Biochemist: How does a nanobody grip a set of β-strands where greasy side chains lie among charged ones and backbone groups need hydrogen-bond partners? The target is a single-stranded DNA-binding protein from Chloroflexota.

Target sequence: MSLEMHVIGGYVGSDPETREVNGREEPQQVTSFSVAVNDSRRKDSPPTWYRVTAWNGLGNVVGQYVRKGDYVVVTADRLRVSTWEDRSGETRVTLELTASAVDFSANRRGETEAESEPKEEIPF

Starting nanobody: EVQLVESGGGLVQAGGSLRLFCAASGFTVSNYFMAWLRQAPGKRREWVALILSNGEALYADSVKDRFTISRDNAKNTVSLQMNSLKPEDTAIYFCARVQGFIADLWGQGTQVTVSS

Modelled complex:
Amino acid sequence: MSLEMHVIGGYVGSDPETREVNGREEPQQVTSFSVAVNDSRRKDSPPTWYRVTAWNGLGNVVGQYVRKGDYVVVTADRLRVSTWEDRSGETRVTLELTASAVDFSANRRGETEAESEPKEEIPF
Amino acid sequence: EVQLVESGGGLVQAGGSLRLFCAASGFTVSNYFMAWLRQAPGKRREWVALILSNGEALYADSVKDRFTISRDNAKNTVSLQMNSLKPEDTAIYFCARVQGFIADLWGQGTQVTVSS
């Protein structure tokens, strides 16, 4: 396959945050959140954490409907790695996805899904 | 006890090649993301290459197509093949284990010096 495509399924680690940023031609919105992915083939390994961003219309839907603890499936065509040193001197290594699609359950009618969130917290 | 030990650094002429090794003990490298980072004098530590637990490799733009990260599960090692080396590749190279969003285990580093 000459295309790069990433599909992950996991639990949202933090409520999405939406920001307006200046684009080249017009203002754009970007929504970001974290997703914890467990490896079903290696159940004793730690989860893999991804930082997911969604732009504009998709970002609005994510910001409106997705919450910490929800299960989501994210489709992205690009995976990037970013690194920085935090204030405590720890080197952060972040897997970043720009979502082309986010699939989430529409079963928030009783808000029971929010109580099944991951037990881990994301420092960012 | 868990630890990482880098080796294979040295002095090499520009355009040359070098292979770094990272030996892990106390844990299985294939269960984690493993990274190479580097730090040149007076500069911030920067990411070079990452190998995911599933074996997928990712590279910083500055080394893409010149460096190759690989993993030997039988020896529990990670290696970095560095080709077409440039003076700007001169740095201390560190092997690190990544858990969550943090490089939580580091080797001592190995010096790579590329002369012009």

Structural biologist: At the start, the binder's CDR3 pairs backbone to backbone with target T91 and V93, while CDR2 and framework residues cover target V81 and its neighbours. Every structure and outcome here is predicted, with no experimental check. Numbering is sequential along each chain, not an antibody scheme, and each variant is compared with its parent, the best design so far.

Biochemist: What do the binder swaps L50P and L58I do?

Structural biologist: The variant scores below the parent. Both CDR2 leucines rest on target V81, and the variant has no reliable pose. Proline may distort the backbone, but its effect isn't isolated.

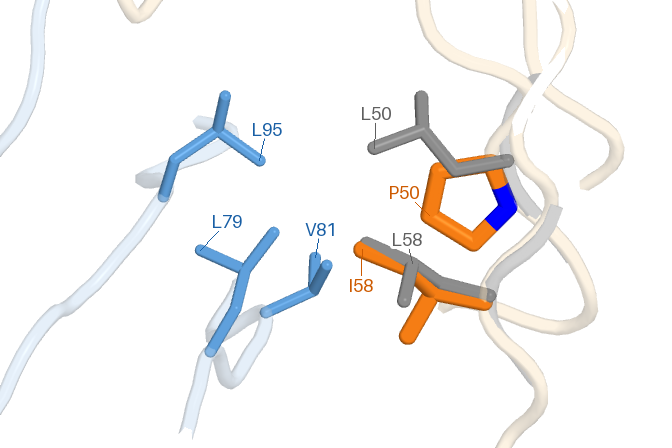
L58I and L50P on the parent's pose near target V81, with old side chains gray, new ones orange and target residues blue. The close-ups each come from a single predicted structure, whose polar contacts are dashed; the text goes by what most predictions agree on, which may be fewer bonds.

Biochemist: And N31E, V98W and I102D?

Structural biologist: The modelled interaction gets weaker. In the parent's CDR3, V98 meets target V93, and I102 lies against target E90 and R92. The new pose is uncertain, so crowding by tryptophan and repulsion between aspartate and E90 are only guesses.

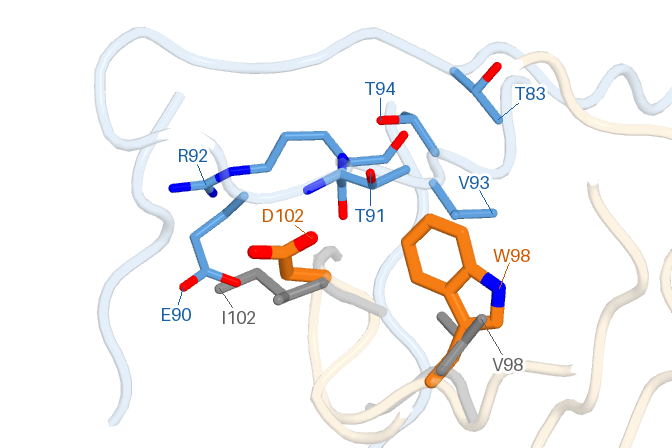
I102D and V98W on the parent's pose, near target E90, R92 and V93.

Biochemist: What about L58D with V98Y?

Structural biologist: It scores below the parent and cannot be placed reliably. Both original side chains touch target valines, V81 and V93 respectively, which may accommodate a charge or a large ring poorly.

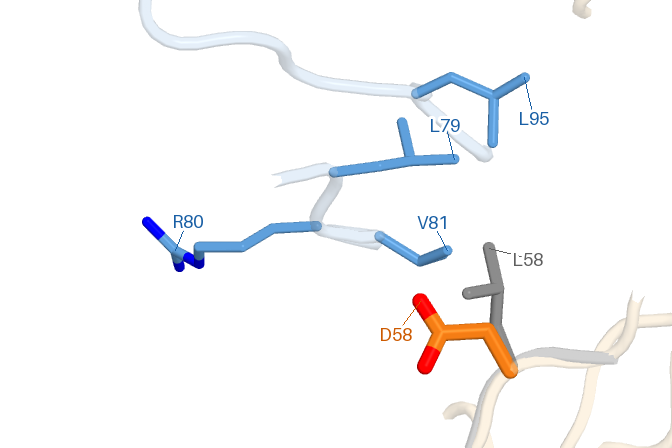
L58D on the parent's pose, near target L79 and V81.

Biochemist: How do L52R and F101P fare?

Structural biologist: They weaken the modelled interaction, leaving no dependable pose. Parent L52 covers target L95, while F101 contacts target W49, Y50 and T94 and hydrogen-bonds backbone to backbone with V93. Proline lacks both the aromatic ring and an amide hydrogen, which could matter here.

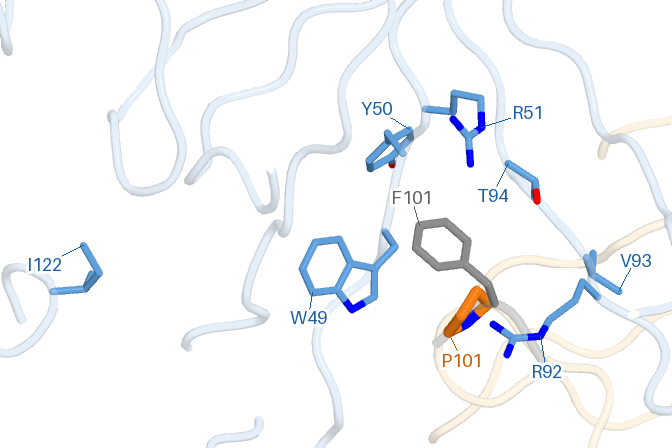
F101P near target W49, Y50, V93 and T94.

Biochemist: S30Q, F101E and A103N?

Structural biologist: This variant scores below the parent, with its placement unresolved. Binder F101 and A103 pair with the target strand at V93 and T91. Trading the ring for a carboxylate plausibly sacrifices packing, though the other swaps may contribute.

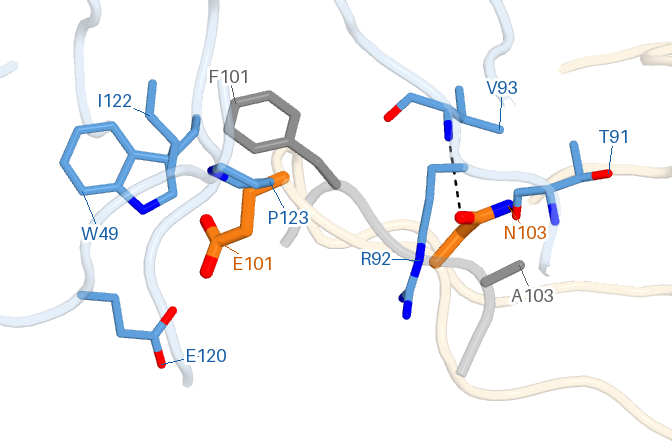
F101E and A103N near target W49, T91 and V93.

Biochemist: What happens with G100S and I102F?

Structural biologist: The modelled interaction weakens. Parent G100 only grazes target W49 and V93, and I102 sits on target E90 and R92. Both swaps add bulk to CDR3, but there is no trustworthy pose to explain the loss.

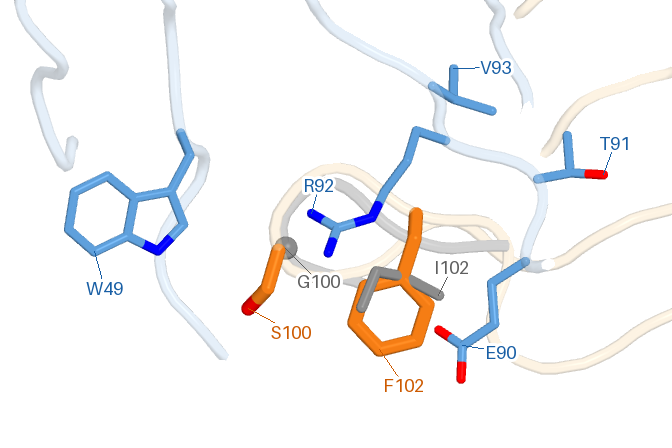
I102F and G100S near target W49, E90 and R92.

Biochemist: And S30G, L52F and I102Y?

Structural biologist: That scores below the parent, which remains the starting design. Rings replace the aliphatic side chains touching target L95, E90 and R92. They may fit badly, but the new geometry is uncertain.

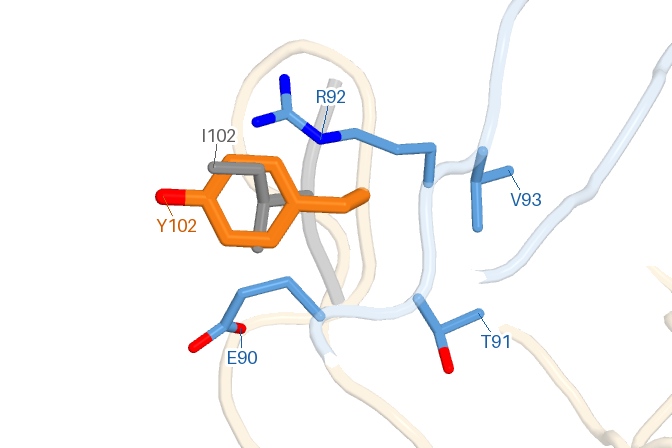
I102Y on the parent's pose, near target E90 and R92.

Biochemist: What about N31W, G100H and F101M?

Structural biologist: The variant scores above the parent and replaces it. Where N31 skims a target loop, W31 packs against its R42 and makes a backbone hydrogen bond to it. H100 reaches target P46. M101 keeps the strand pairing but now contacts target T48 and L95. The pose shifts, separating binder Y32 from target P46 and binder L52 from target L95. The added loop contacts may outweigh those losses.

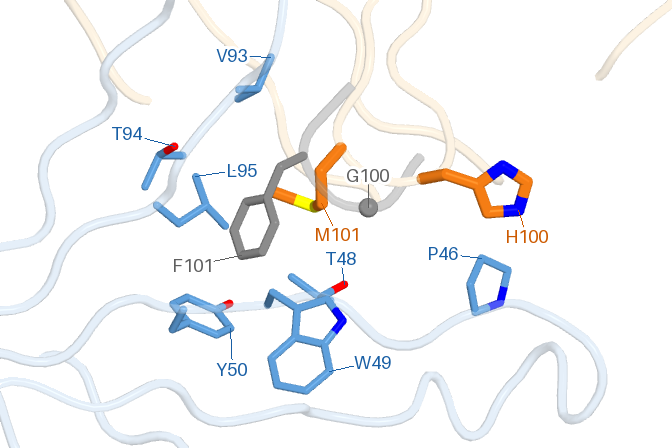
F101M and G100H near target P46, T48, V93 and L95.

Biochemist: And L50V with M101F?

Structural biologist: The modelled interaction gets much stronger, making this the parent. V50 keeps leucine's contact with target V81, while the restored ring spreads across target S34, W49, Y50, R51 and T94. As the pose shifts, W31 loses its hydrogen bond but gains target D44 and S45, and Y32 regains target P46. Binder H100 leaves P46, and binder F33 leaves target T48. The ring's broad packing is a likely contributor, though V50 may share the credit.

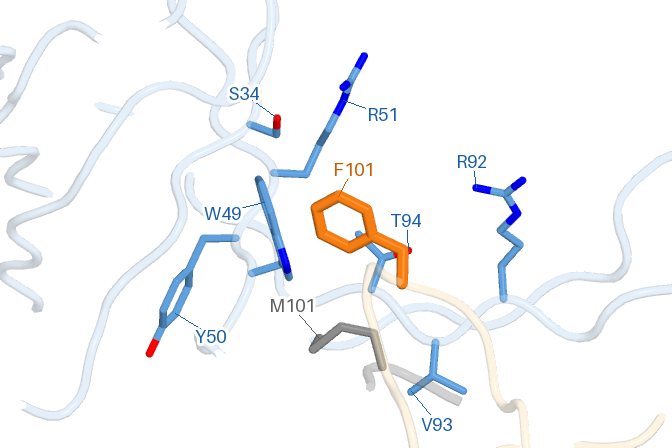
M101F near target S34, W49, Y50, R51 and T94.

Biochemist: How about L52Q and A103Q?

Structural biologist: The pair scores far below the parent, without a reliable pose. One glutamine replaces a nonpolar partner for target L95. The other adds bulk where the binder backbone pairs with target T91. Either could be costly.

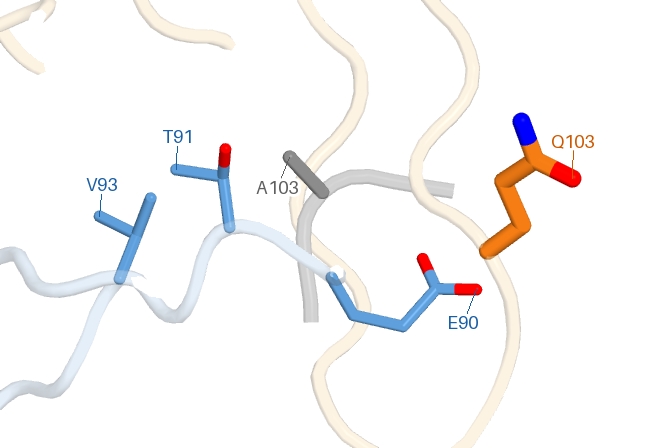
A103Q on the parent's pose, near target T91.

Biochemist: Y32D, L52G and F101K?

Structural biologist: The modelled interaction becomes much weaker. These swaps remove the side chains resting on target P46, L95 and the W49 patch. Lost nonpolar packing is a reasonable inference, although the variant's contacts are unresolved.

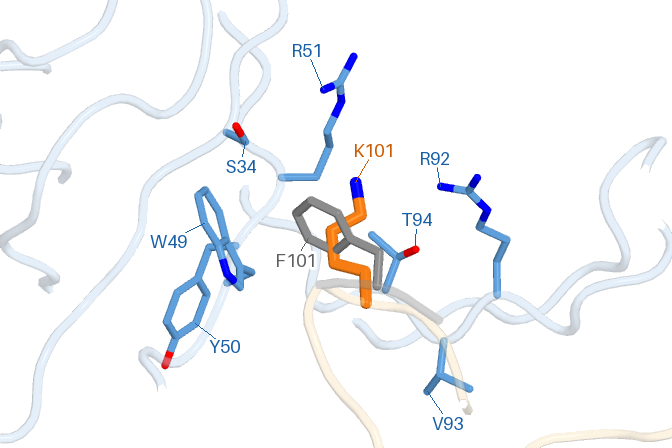
F101K on the parent's pose, near target W49, Y50 and R51.

Biochemist: What do F33V, L52I and S53P give?

Structural biologist: A stronger modelled interaction, so all three carry forward. I52 keeps the contact with target L95, and P53, like serine, just brushes target T48. Binder F33 packs against target V93 and L95, whereas V33 hardly reaches T48 and L95. The contacts don't explain the gain.

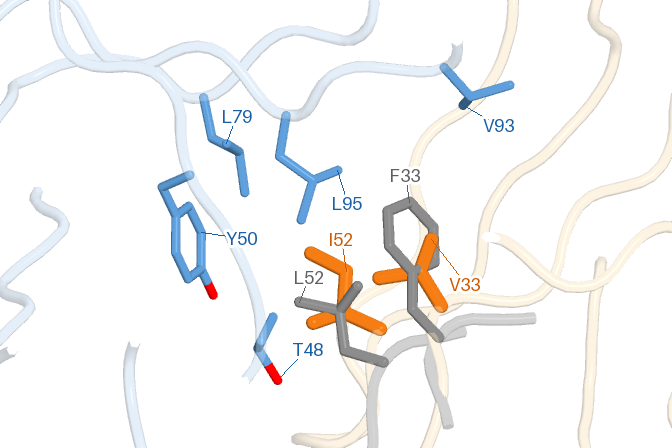
L52I and F33V near target T48, V93 and L95.

Biochemist: And L58T with H100Y?

Structural biologist: It scores below the parent. Binder L58 covers target L79 and V81, which threonine scarcely reaches. In this parent H100 rests on target W49, as does its replacement, so thinner packing at 58 seems the likelier cause.

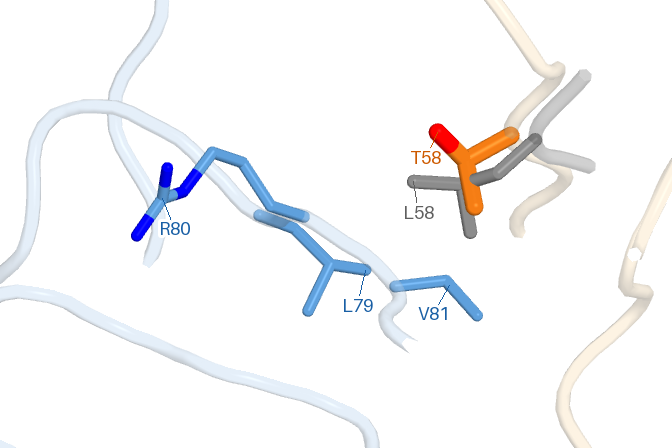
L58T near target L79, R80 and V81.

Biochemist: What about I52Q, P53Y and V98F?

Structural biologist: The modelled interaction weakens sharply, and no pose is dependable. Parent I52 and V98 meet target L95 and V93. Polarity at the first or bulk at the second may be unwelcome, but neither can be separated from P53Y.

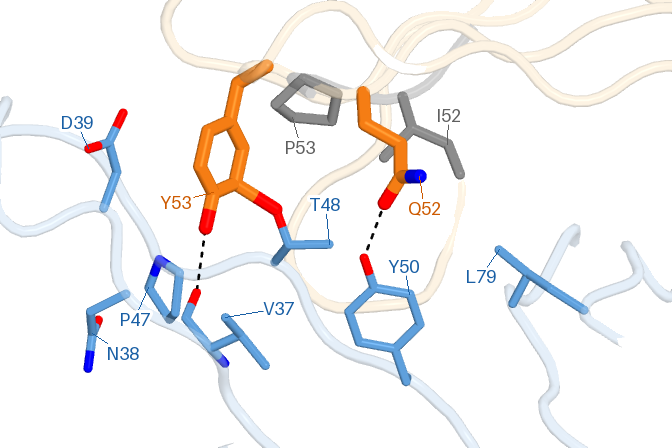
I52Q and P53Y near target V37, D39 and T48.

Biochemist: N54E, L58A and F101L?

Structural biologist: This scores far below the parent. A58 keeps target L79 but loses V81. L101 retains the backbone bond and target W49 and adds F124, but gives up S34, Y50, R51 and T94. Binder position 54 stays peripheral. Binder W31, I52 and H100 also lose packing, and new hydrogen bonds from binder W47 and E56 to target V81 and H6 apparently don't compensate.

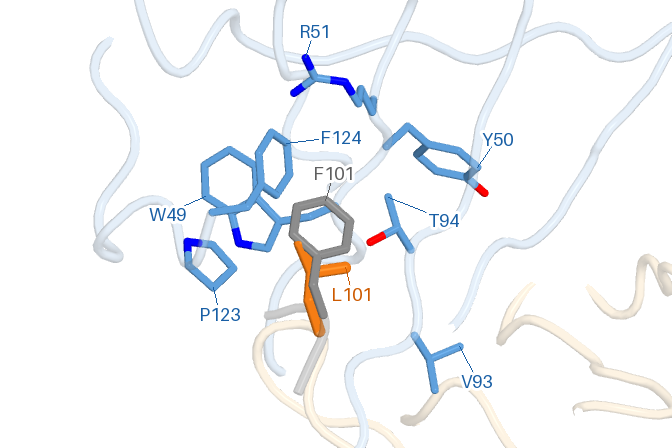
F101L near target W49, Y50, V93 and F124.

Biochemist: How do S30D, Y32F and I102L compare?

Structural biologist: They score about level with the parent, which is kept. F32 still meets target P46, and L102 still meets target E90 and R92. Unlike serine, D30 forms a salt bridge and a backbone hydrogen bond with target R42, which also bonds to the backbone of binder P53. However, binder R71 now lies near R42, and that repulsion may offset the gains.

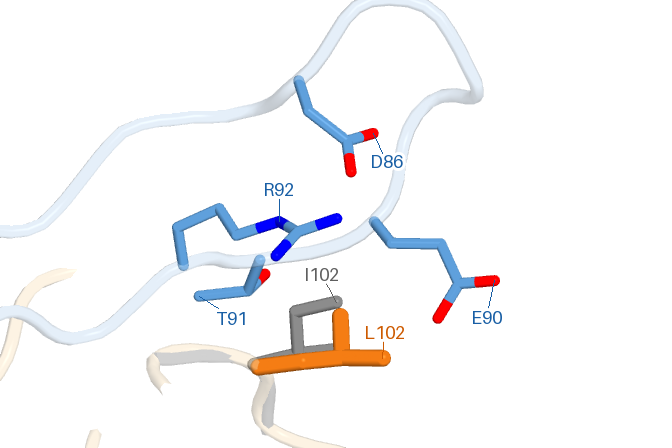
I102L near target E90 and R92.

Biochemist: And P53Y, L58V and F101Y?

Structural biologist: The modelled interaction gets weaker. Y53 gains target V37, D39 and T48, and V58 keeps target L79 and V81. Y101 hydrogen-bonds to the backbone of target Y50 and reaches F124, but loses S34 and R51. The hydroxyl may reseat the ring unfavorably, though the contacts give no clear answer.

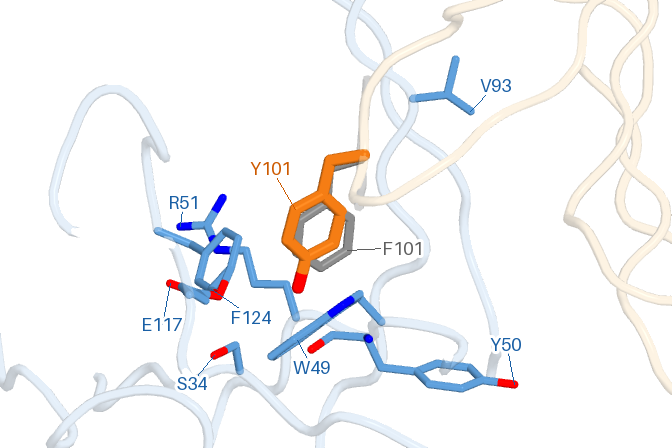
F101Y near target S34, W49, Y50, R51 and F124.

Biochemist: What about S30R and F101I?

Structural biologist: That variant scores below the parent. R30 brings a positive charge near target R41, where serine is neutral. I101 keeps the backbone bond and touches target R92 and T94, but loses the ring's contacts with S34, W49, Y50 and R51. Both changes could hurt.

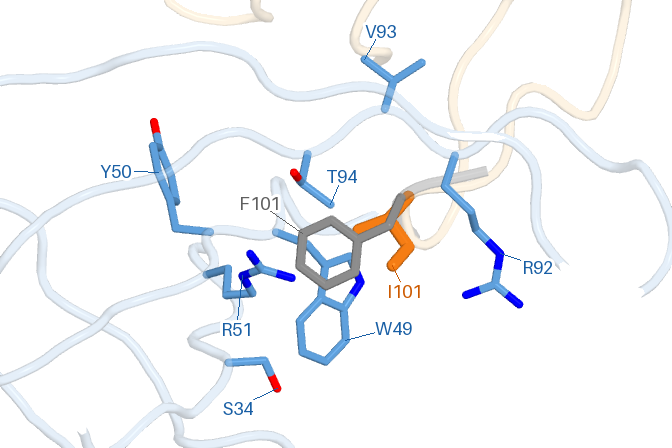
F101I near target W49, R92, V93 and T94.

Biochemist: Which design comes out best overall?

Structural biologist: The one carrying N31W, F33V, L50V, L52I, S53P and G100H, with F101 restored. It scores far above the start, and its interface is predicted with confidence.

Its sequence: EVQLVESGGGLVQAGGSLRLFCAASGFTVSWYVMAWLRQAPGKRREWVAVIIPNGEALYADSVKDRFTISRDNAKNTVSLQMNSLKPEDTAIYFCARVQHFIADLWGQGTQVTVSS

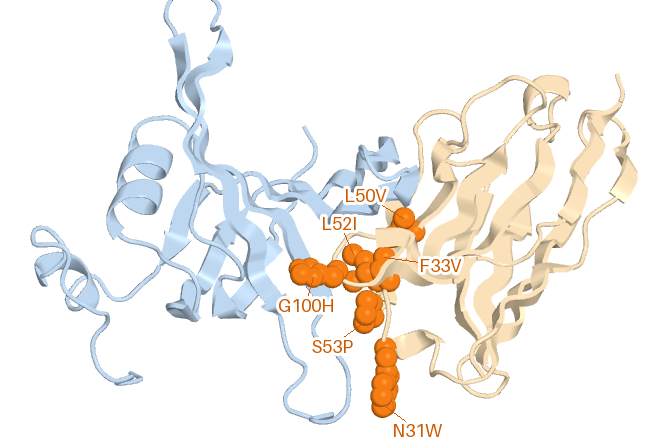
The whole final complex, with the target pale blue, the binder pale orange and side chains that differ from the start as orange spheres.

Biochemist: So what does this target want from a binder?

Structural biologist: The predictions favor a CDR3 whose backbone pairs with target V93 and T91 through binder positions 101 and 103. Phenylalanine suits 101, spanning the patch around target W49 and Y50. Methionine appears there in an improved variant, but restoring the ring alongside L50V scores far higher. Nearby, the favored binder keeps compact V98 and A103, aliphatic I102, and H100 against target W49.

They also favor aliphatic side chains at binder 50, 52 and 58, covering target L79, V81 and L95. Framework W47 adds packing on target V81 and T83, and framework W106 on target T91. Aromatics at binder 31 and 32 lie along the target loop from D44 to P46.

The things to avoid are charge or proline at binder 101, polar or very small residues at 52 and 58, and extra bulk at 98, 102 or 103. These swaps all come in combinations, so each preference is an inference. Added hydrogen bonds or a salt bridge don't reliably strengthen the modelled interaction, and the predictions favor preserving the close nonpolar fit.